Biochemist: The target is 2-aminomuconate deaminase from Pseudomonas, a bacterial enzyme, perhaps shown here as a single domain. The binder is a nanobody, numbered straight along its chain.
Target sequence: MKNDPIQRCFSAAKWEKAGGYCRALRAGNIIVTSGTVAFDEDGNPYAPNDVYLQTRRCLEIIEAALQQLGTDRTRIIATRMYTTNVNWWPEIAKAHKAFFDGCEPTTMLLGVCALIGPEYLVEIEAQAQAATP
Starting nanobody: QVKLQQSGGGLVQPGGSLRLSCAASESISSFIRLGWYRQAPGNQRELVATIFDDGITSYADSVKGRFTISRDNAKNTVYLQMNNLEPGDTAVYYCNLIRFDKYSPLLIYWGQGTQVTVSS

A model of the two together, with the target as the first chain:
């Protein structure tokens, strides 16, 4: 059992257990995350009216999951960002830029009609490539 | 510790104007985002206007064209010019400053709040 090539990590979000998914998954040197909204330490919505703070929080949750799986933001190769209003792009881009300054991934920002709850303004997924041991 | 001192609120008739000020105890050029929130009784705080370190601004739809955020780095002060005020603009207004240090946690600072009342 110890040679399973797939590692999973989980967070405080209660929906992971209820929905049958993990925060991030490592298969070899490839790590992918679930779509991540801004939740606080108790799993409640974070900063519900501030998309800059939510974008930063999504990225922090993602990096914490990567760190549990042996890497960090410097190995993220792609982010995909979904927002309920594309006109917020300056706030979203500023948070993304501040987070990734010096280790910029590829990215995408799309408008969607809704996220899982009205408090969430942005959702982010990421893919990383960990360094070979 | 950064301290924020707000001023400039008050009572105004519909269609009137006010300018809110938020003075910081140290240089505001070190902050990545300066902004204003407002909170009406019984509601959550809502983001009203922001200005980034490179001058890019953003506004809530409800205030676009009427409110203007600006800053004076020499005076360490961020401003909110509010024109053509409506009763729906009645709220406590809070300035909000965000400092980012790549090697430290995100630091968020709030002013004490300034009441704005637009008579109905």
């Amino acid at each position: 059992m110890k040679n399973d090539p797939i590692q999973r990590c989980f967070s405080a979000a209660k929906w992971e257990k209820a929905g049958g998914y993990c925060r991030a998954l490592r298969a070899g040197n490839i790590i992918v995350t679930s779509g991540t909204v801004a939740f606080d330490e108790d799993g409640n919505p974070y900063a519900p009216n501030d998309v800059y703070l939510q974008t930063r929080r999504c990225l922090e949750i993602i990096e914490a999951a990567l760190q549990q799986l042996g890497t960090d933001r410097t190995r993220i190769i792609a982010t995909r960002m979904y927002t309920t209003n594309v006109n917020w792009w300056p706030e979203i881009a500023k948070a993304h830029k501040a987070f990734f300054d010096g280790c910029e991934p590829t990215t995408m920002l799309l408008g969607v009609c809704a996220l899982i709850g009205p408090e969430y303004l942005v959702e982010i997924e990421a893919q990383a490539q960990a360094a070979t041991p | 510790q950064v301290k924020l001192q707000q001023s400039g609120g008050g009572l105004v008739q519909p269609g009137g104007s006010l300018r809110l000020s938020c003075a910081a105890s140290e240089s505001i050029s070190s902050f990545i985002r300066l902004g204003w929130y407002r909170q009406a009784p019984g509601n959550q705080r809502e983001l009203v206007a922001t200005i980034f370190d490179d001058g890019i601004t953003s506004y809530a739809d409800s205030v676009k064209g009427r409110f203007t955020i600006s800053r004076d780095n020499a005076k360490n002060t961020v401003y909110l010019q509010m024109n053509n005020l409506e009763p729906g603009d009645t709220a406590v207004y809070y300035c909000n400053l965000i400092r980012f240090d790549k090697y430290s946690p995100l630091l968020i600072y709030w002013g004490q709040g300034t009441q704005v009342t637009v008579s109905s």
How does the starting design sit?

Structural biologist: It is modelled against helices and neighbouring loops of the target. In CDR1, R33 forms salt bridges with the target's D50 and E91 and lies against its Y52. In CDR2, D53 and D54 pair with the target's K94, T50 hydrogen-bonds to E91, and F52 covers Y52, E91 and K94. In CDR3, I98 rests on Y52 and L53, I108 on L53, and F100 on A98, while K102 reaches the backbone of D101. Framework residue Y37 hydrogen-bonds to D50. All of this is computed: a structure prediction model's interface score, not a laboratory assay, decides how each variant is judged.

Biochemist: The first trial joins a CDR1 and a CDR3 replacement, I32→G/I98→E. Is it expected to bind the target less well than the current lead?

Structural biologist: Yes, the predicted binding is weaker, so the starting design remains the lead. I32 only grazes the target's Y52 and A98, but I98 sits firmly on Y52 and L53. With both replacements, the model settles on no reliable placement. Glutamate puts a charge where a greasy side chain was, which probably hurts, though the pair cannot be separated.

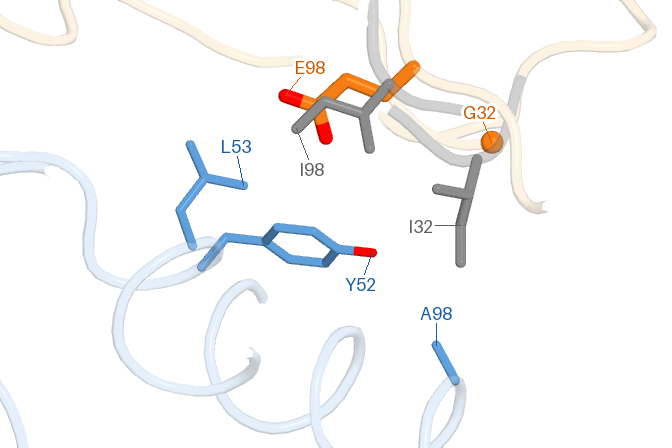
Close-up of I32→G/I98→E near the target's Y52, L53 and A98, with old side chains gray, new ones orange and target residues blue. Each close-up shows one of several predicted models, with close polar atoms joined by dashes; the text follows the consensus of the predictions, so the two can differ.

Biochemist: Next, in CDR2, D54→F. Would ordering it give a better binder than the current lead?

Structural biologist: No, a much worse binder is predicted, and the lead stays. D54 holds the target's K94 through a salt bridge. Phenylalanine has no charge to offer that lysine, which is the likely reason the predicted placement becomes unreliable.

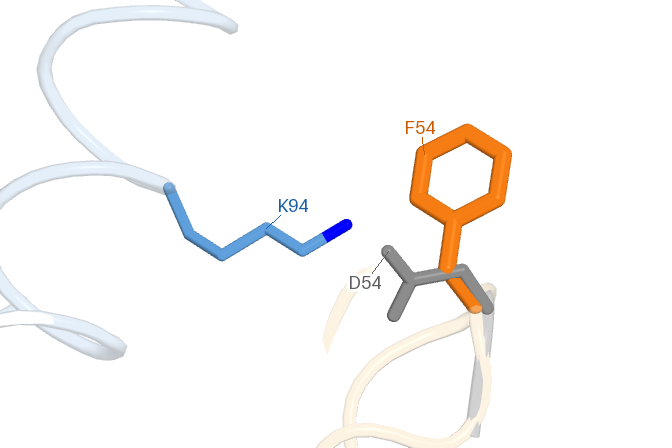
Close-up of D54→F beside the target's K94, with the variant laid onto the earlier design's pose.

Biochemist: The next trial is R33→H/I56→P, in CDR1 and CDR2. Does it reduce how well the binder is predicted to hold the target?

Structural biologist: Yes, the predicted hold is greatly reduced, and the lead is unchanged. R33 bridges D50 and E91 and lies on the target's Y52, whereas I56 makes only slight contact with P90 and K94. No dependable pose remains to show what replaces them. Histidine is usually uncharged near neutral pH, so losing arginine's charge may matter, but proline's share is unknown.

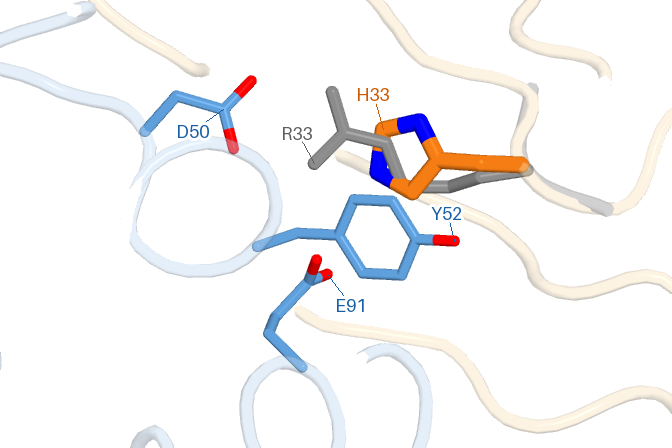
Close-up of R33→H with the target's D50, Y52 and E91, the variant laid onto the earlier design's pose.

Biochemist: Now a single CDR1 replacement, I32→Y. Positive, negative or null for predicted affinity?

Structural biologist: Negative, most likely, and by a large margin; the lead keeps I32. That isoleucine only skims the target's Y52 and A98, so little contact was there to lose. The variant has no trustworthy pose, and the contacts do not explain the size of the predicted drop.

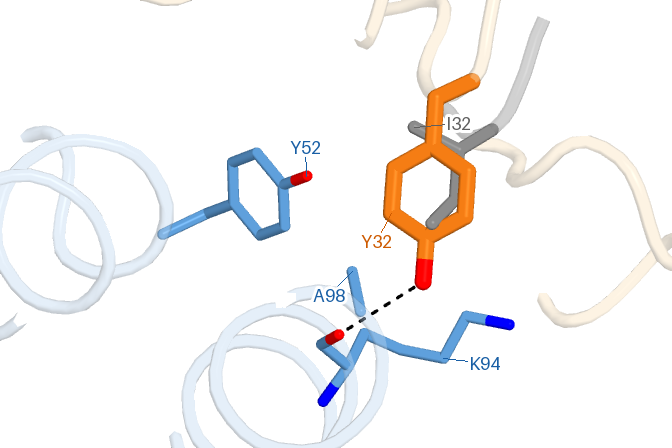
Close-up of I32→Y with the target's Y52, K94 and A98.

Biochemist: Then F52→L/I108→Y, in CDR2 and CDR3. Is that predicted to strengthen binding?

Structural biologist: No, binding is predicted to get much weaker, and the lead stands. F52 covers the target's Y52, E91 and K94, and I108 rests on L53. The model cannot place the double variant with confidence. Neither replacement can be blamed alone, and the contacts give no clear reason.

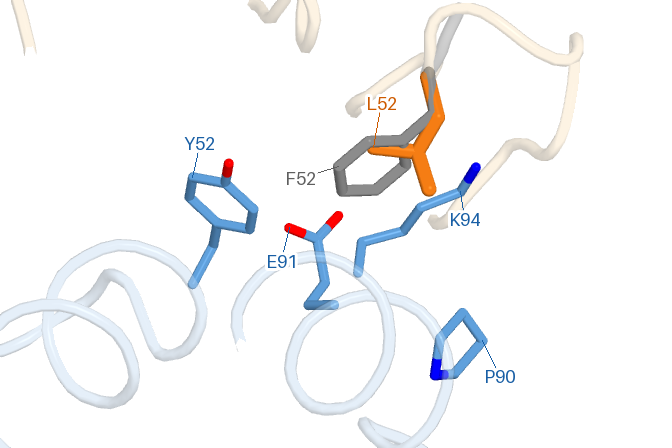
Close-up of F52→L with the target's Y52, P90, E91 and K94, the variant laid onto the earlier design's pose.

Biochemist: The same two positions again, as F52→D/I108→R. Is this a predicted improvement?

Structural biologist: No, a large regression is predicted, with the lead unchanged. The same contacts are at stake: F52 over Y52, E91 and K94, and I108 against L53. Again the pose is unreliable. Both replacements trade an apolar side chain for a charged one, which probably costs greasy contact, but their effects remain tangled.

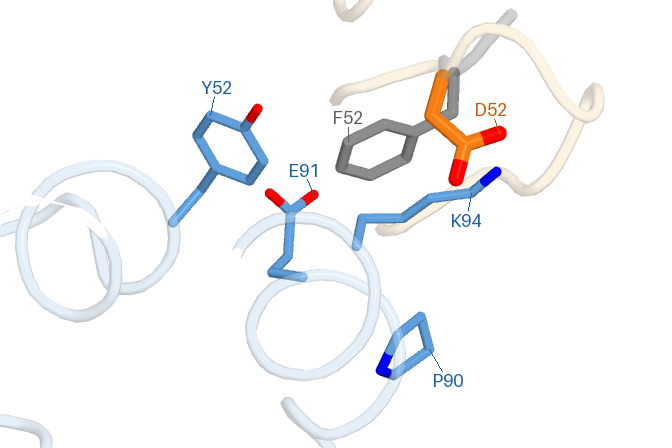
Close-up of F52→D with the target's Y52, P90, E91 and K94, the variant laid onto the earlier design's pose.

Biochemist: In CDR3, F100→S. Is this one expected to bind less well than the current lead?

Structural biologist: No, the predicted binding is better, and S100 enters the lead. F100 lay against the target's A98; S100 instead hydrogen-bonds to R56. L47 now also touches N49, and S58 hydrogen-bonds to E91. There are costs: R33 loses its salt bridge with E91 but keeps D50, and R45 loses its backbone bond to N49. A small polar side chain probably suits R56 better than a phenyl ring does.

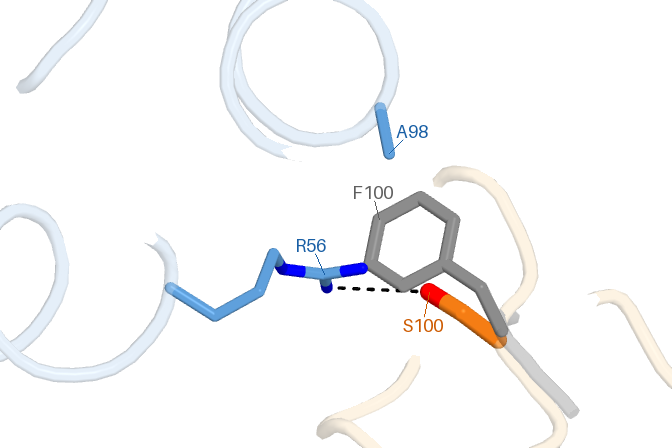
Close-up of F100→S with the target's R56 and A98.

Biochemist: On that new lead, T50→H in CDR2. Would ordering it give a better binder?

Structural biologist: No, an equivalent binder is predicted, so T50 is retained. Threonine hydrogen-bonds to the target's E91; histidine keeps that bond and also lies against E91. L47 gains a backbone hydrogen bond to N49. The central polar contact was already in place, which may be why the extras add nothing noticeable.

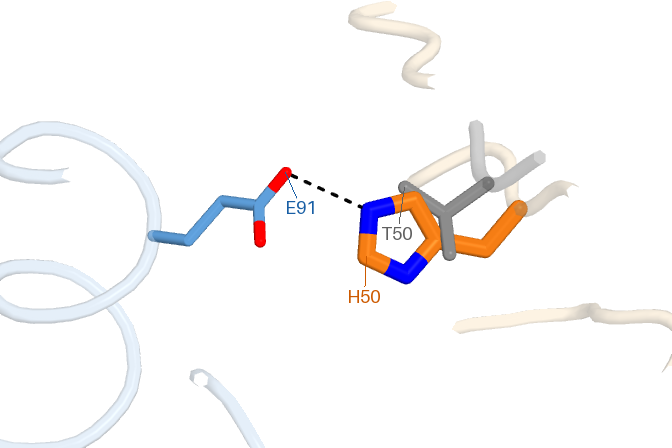
Close-up of T50→H beside the target's E91.

Biochemist: R33→H comes back, this time alone. Does it reduce the predicted hold on the target?

Structural biologist: Yes, the hold is predicted to fall sharply, and R33 stays. In this lead R33 has its salt bridge with the target's D50, and the histidine variant has no reliable pose. Loss of a dependable positive charge fits both trials of this replacement. Here the predicted damage appears without any help from proline at 56.

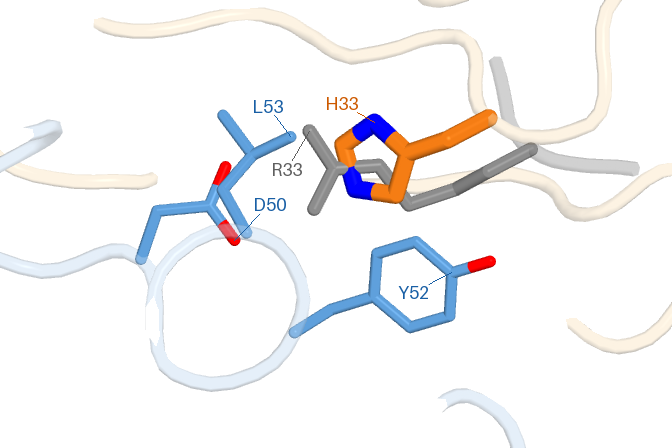
Close-up of R33→H with the target's D50, Y52 and L53.

Biochemist: F52→L also returns alone. Positive, negative or null?

Structural biologist: Positive, most likely, and L52 joins the lead. F52 covered the target's Y52, E91 and K94; L52 gives up Y52 but lies against P90, E91 and K94. R33 regains its salt bridge with E91 and I56 settles on P90, though S58 loses its bond to E91. The smaller side chain may leave room for those neighbours. The earlier failure with I108→Y therefore came from that partner, from the older background, or from both.

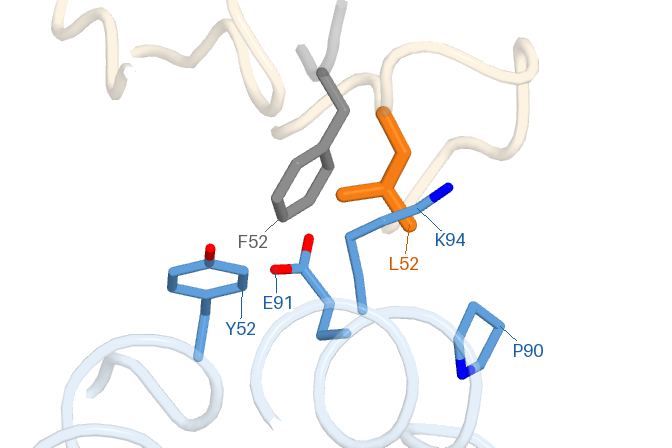
Close-up of F52→L with the target's Y52, P90, E91 and K94.

Biochemist: At the same position, L52→Y. Is it predicted to strengthen binding?

Structural biologist: No, binding is predicted to get weaker, so L52 remains. The new tyrosine touches the target's Y52, E91 and K94 and hydrogen-bonds to E91, but gives up P90. Meanwhile R33 and T50 both lose their bonds to E91. The bulkier ring probably gains its own contact at its neighbours' expense.

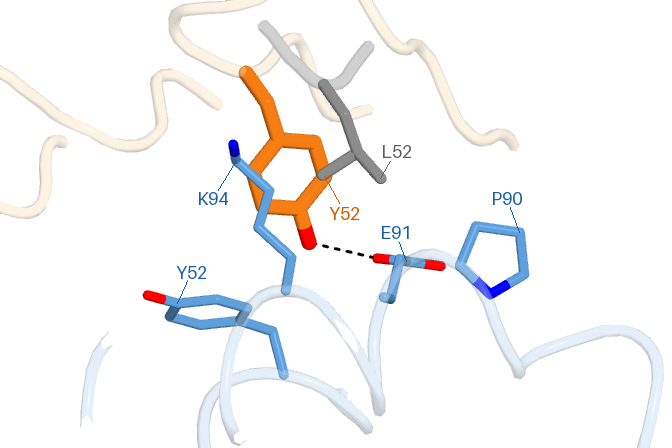
Close-up of L52→Y with the target's Y52, P90, E91 and K94.

Biochemist: Next, I32→T/L52→K, in CDR1 and CDR2. Is it a predicted improvement?

Structural biologist: No, a large regression is predicted, and the lead holds. In this lead I32 rests on the target's K94, and L52 on P90, E91 and K94. The variant gets no dependable pose. Lysine brings a positive charge towards K94, so repulsion is plausible, but threonine's part cannot be separated.

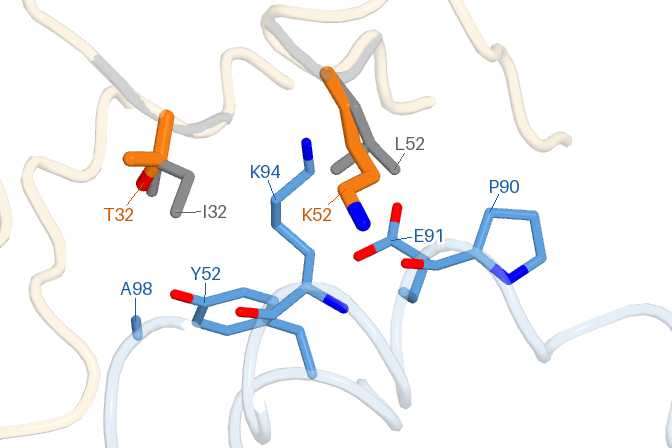
Close-up of I32→T/L52→K with the target's Y52, P90, E91, K94 and A98, the variant laid onto the earlier design's pose.

Biochemist: And I32→V/D54→Q? Is it expected to bind less well than the current lead?

Structural biologist: Yes, the predicted binding is weaker, and neither replacement is kept. V32 moves its contact from the target's K94 to Y52. Q54 hydrogen-bonds to K94, but the salt bridge made by D54 is gone. Losing that charge attraction is a likely cause, although valine may contribute.

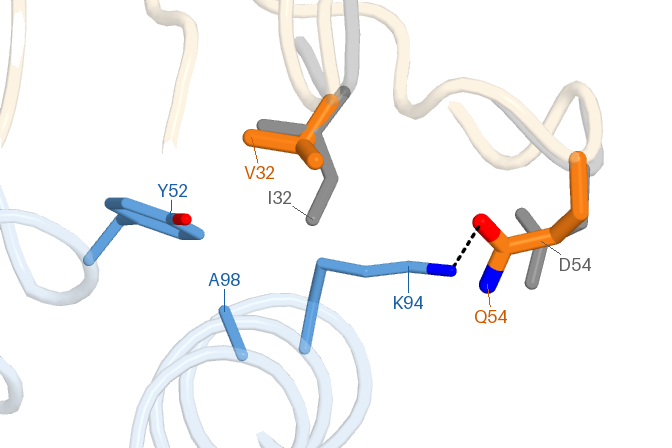
Close-up of I32→V/D54→Q with the target's Y52, K94 and A98.

Biochemist: In CDR3, K102→R/S104→G. Would ordering this pair give a better binder?

Structural biologist: Yes, a better binder is predicted, and both replacements enter the lead. K102 had only a faint touch on the target's D101, and R102 has no lasting contact here. S104 made none, but G104 forms a backbone hydrogen bond to R56. Between them, Y103 now lies against R73 and C103. Glycine's flexibility may help the loop settle, but the pair was not split.

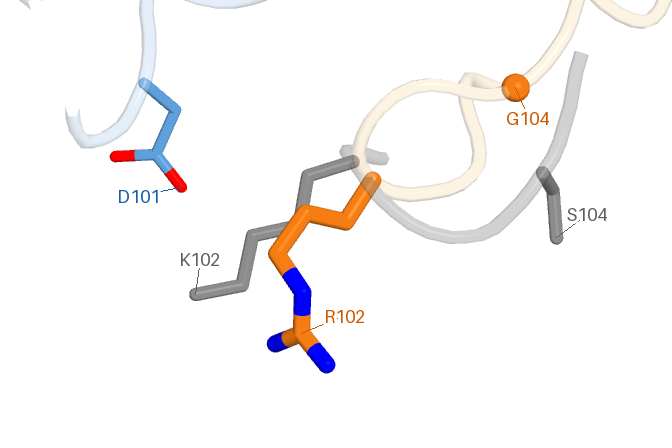
Close-up of K102→R/S104→G with the target's D101.

Biochemist: Now I32→Y/I98→L, in CDR1 and CDR3. Does it reduce the predicted hold?

Structural biologist: No, the hold is predicted to become firmer, and the pair is carried forward. I32 touched the target's K94; Y32 covers both K94 and A98, perhaps because it is larger. L98 keeps the contacts I98 had with Y52 and L53. R33 also lies on Y52, D53 on K94 and R102 on D101. I32→Y alone fared badly on the starting design, so its partner or the changed background matters.

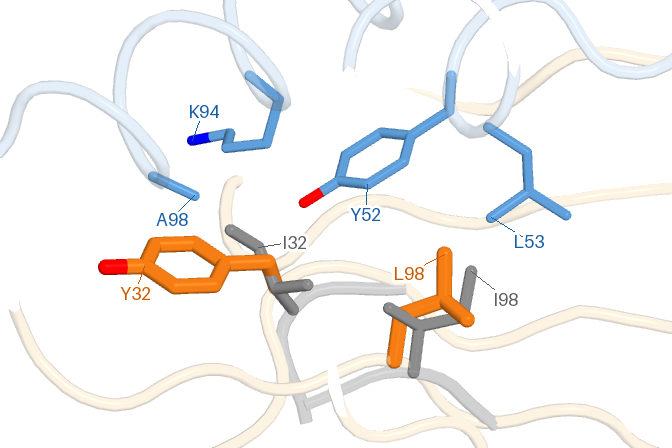
Close-up of I32→Y/I98→L with the target's Y52, L53, K94 and A98.

Biochemist: In CDR3, Y103→A. Positive, negative or null?

Structural biologist: Negative, most likely, and strongly so; Y103 stays. Its backbone hydrogen-bonds to the target's R73, while its side chain bonds to the backbone of G102 and lies against T74 and C103. A103 keeps only a slight touch on R73, and R102 loses its bond to the backbone of D101. Alanine is probably too small to replace the ring's contacts.

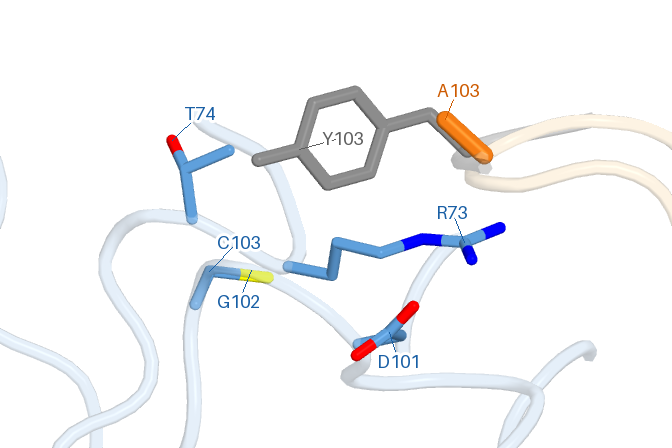
Close-up of Y103→A with the target's R73, T74, D101, G102 and C103.

Biochemist: So which design finishes as the best?

Structural biologist: The lead from the I32→Y/I98→L trial, predicted to be far better than the start. It carries Y32, L52, L98, S100, R102 and G104.
Final sequence: QVKLQQSGGGLVQPGGSLRLSCAASESISSFYRLGWYRQAPGNQRELVATILDDGITSYADSVKGRFTISRDNAKNTVYLQMNNLEPGDTAVYYCNLLRSDRYGPLLIYWGQGTQVTVSS

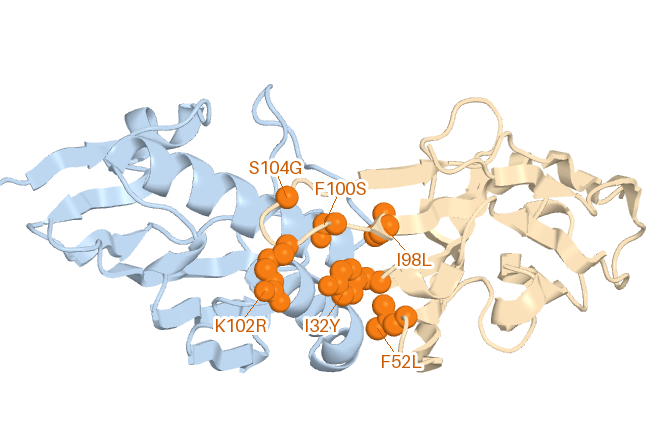
The whole final complex, with the target pale blue, the binder pale orange and side chains that differ from the start shown as orange spheres.

Biochemist: What does this target want from a binder?

Structural biologist: The predictions favor charges matched to its helices and loops. Position 33 wants arginine for D50 and E91; histidine fares badly both times. Position 54 wants aspartate for K94, since phenylalanine loses heavily and glutamine, tested alongside I32→V, also loses.

Position 52 favors compact, greasy leucine. Phenylalanine and tyrosine rank lower, and aspartate and lysine appear only in failed pairs, so charge there is best avoided, with some doubt. Position 98 also appears to want a greasy side chain over Y52 and L53; glutamate failed there, but only in a pair. Position 50 tolerates threonine or histidine, as both bond to E91.

In CDR3, Y103 needs its ring, and serine at 100 is favored over phenylalanine. R102 and G104 look useful together, but their separate worth is unknown. Position 32 depends on context: tyrosine fails in the starting design, yet belongs to the successful pair with L98. The predictions favor keeping the charge pairs intact, avoiding bulk that disturbs them, and retesting a replacement when its surroundings change.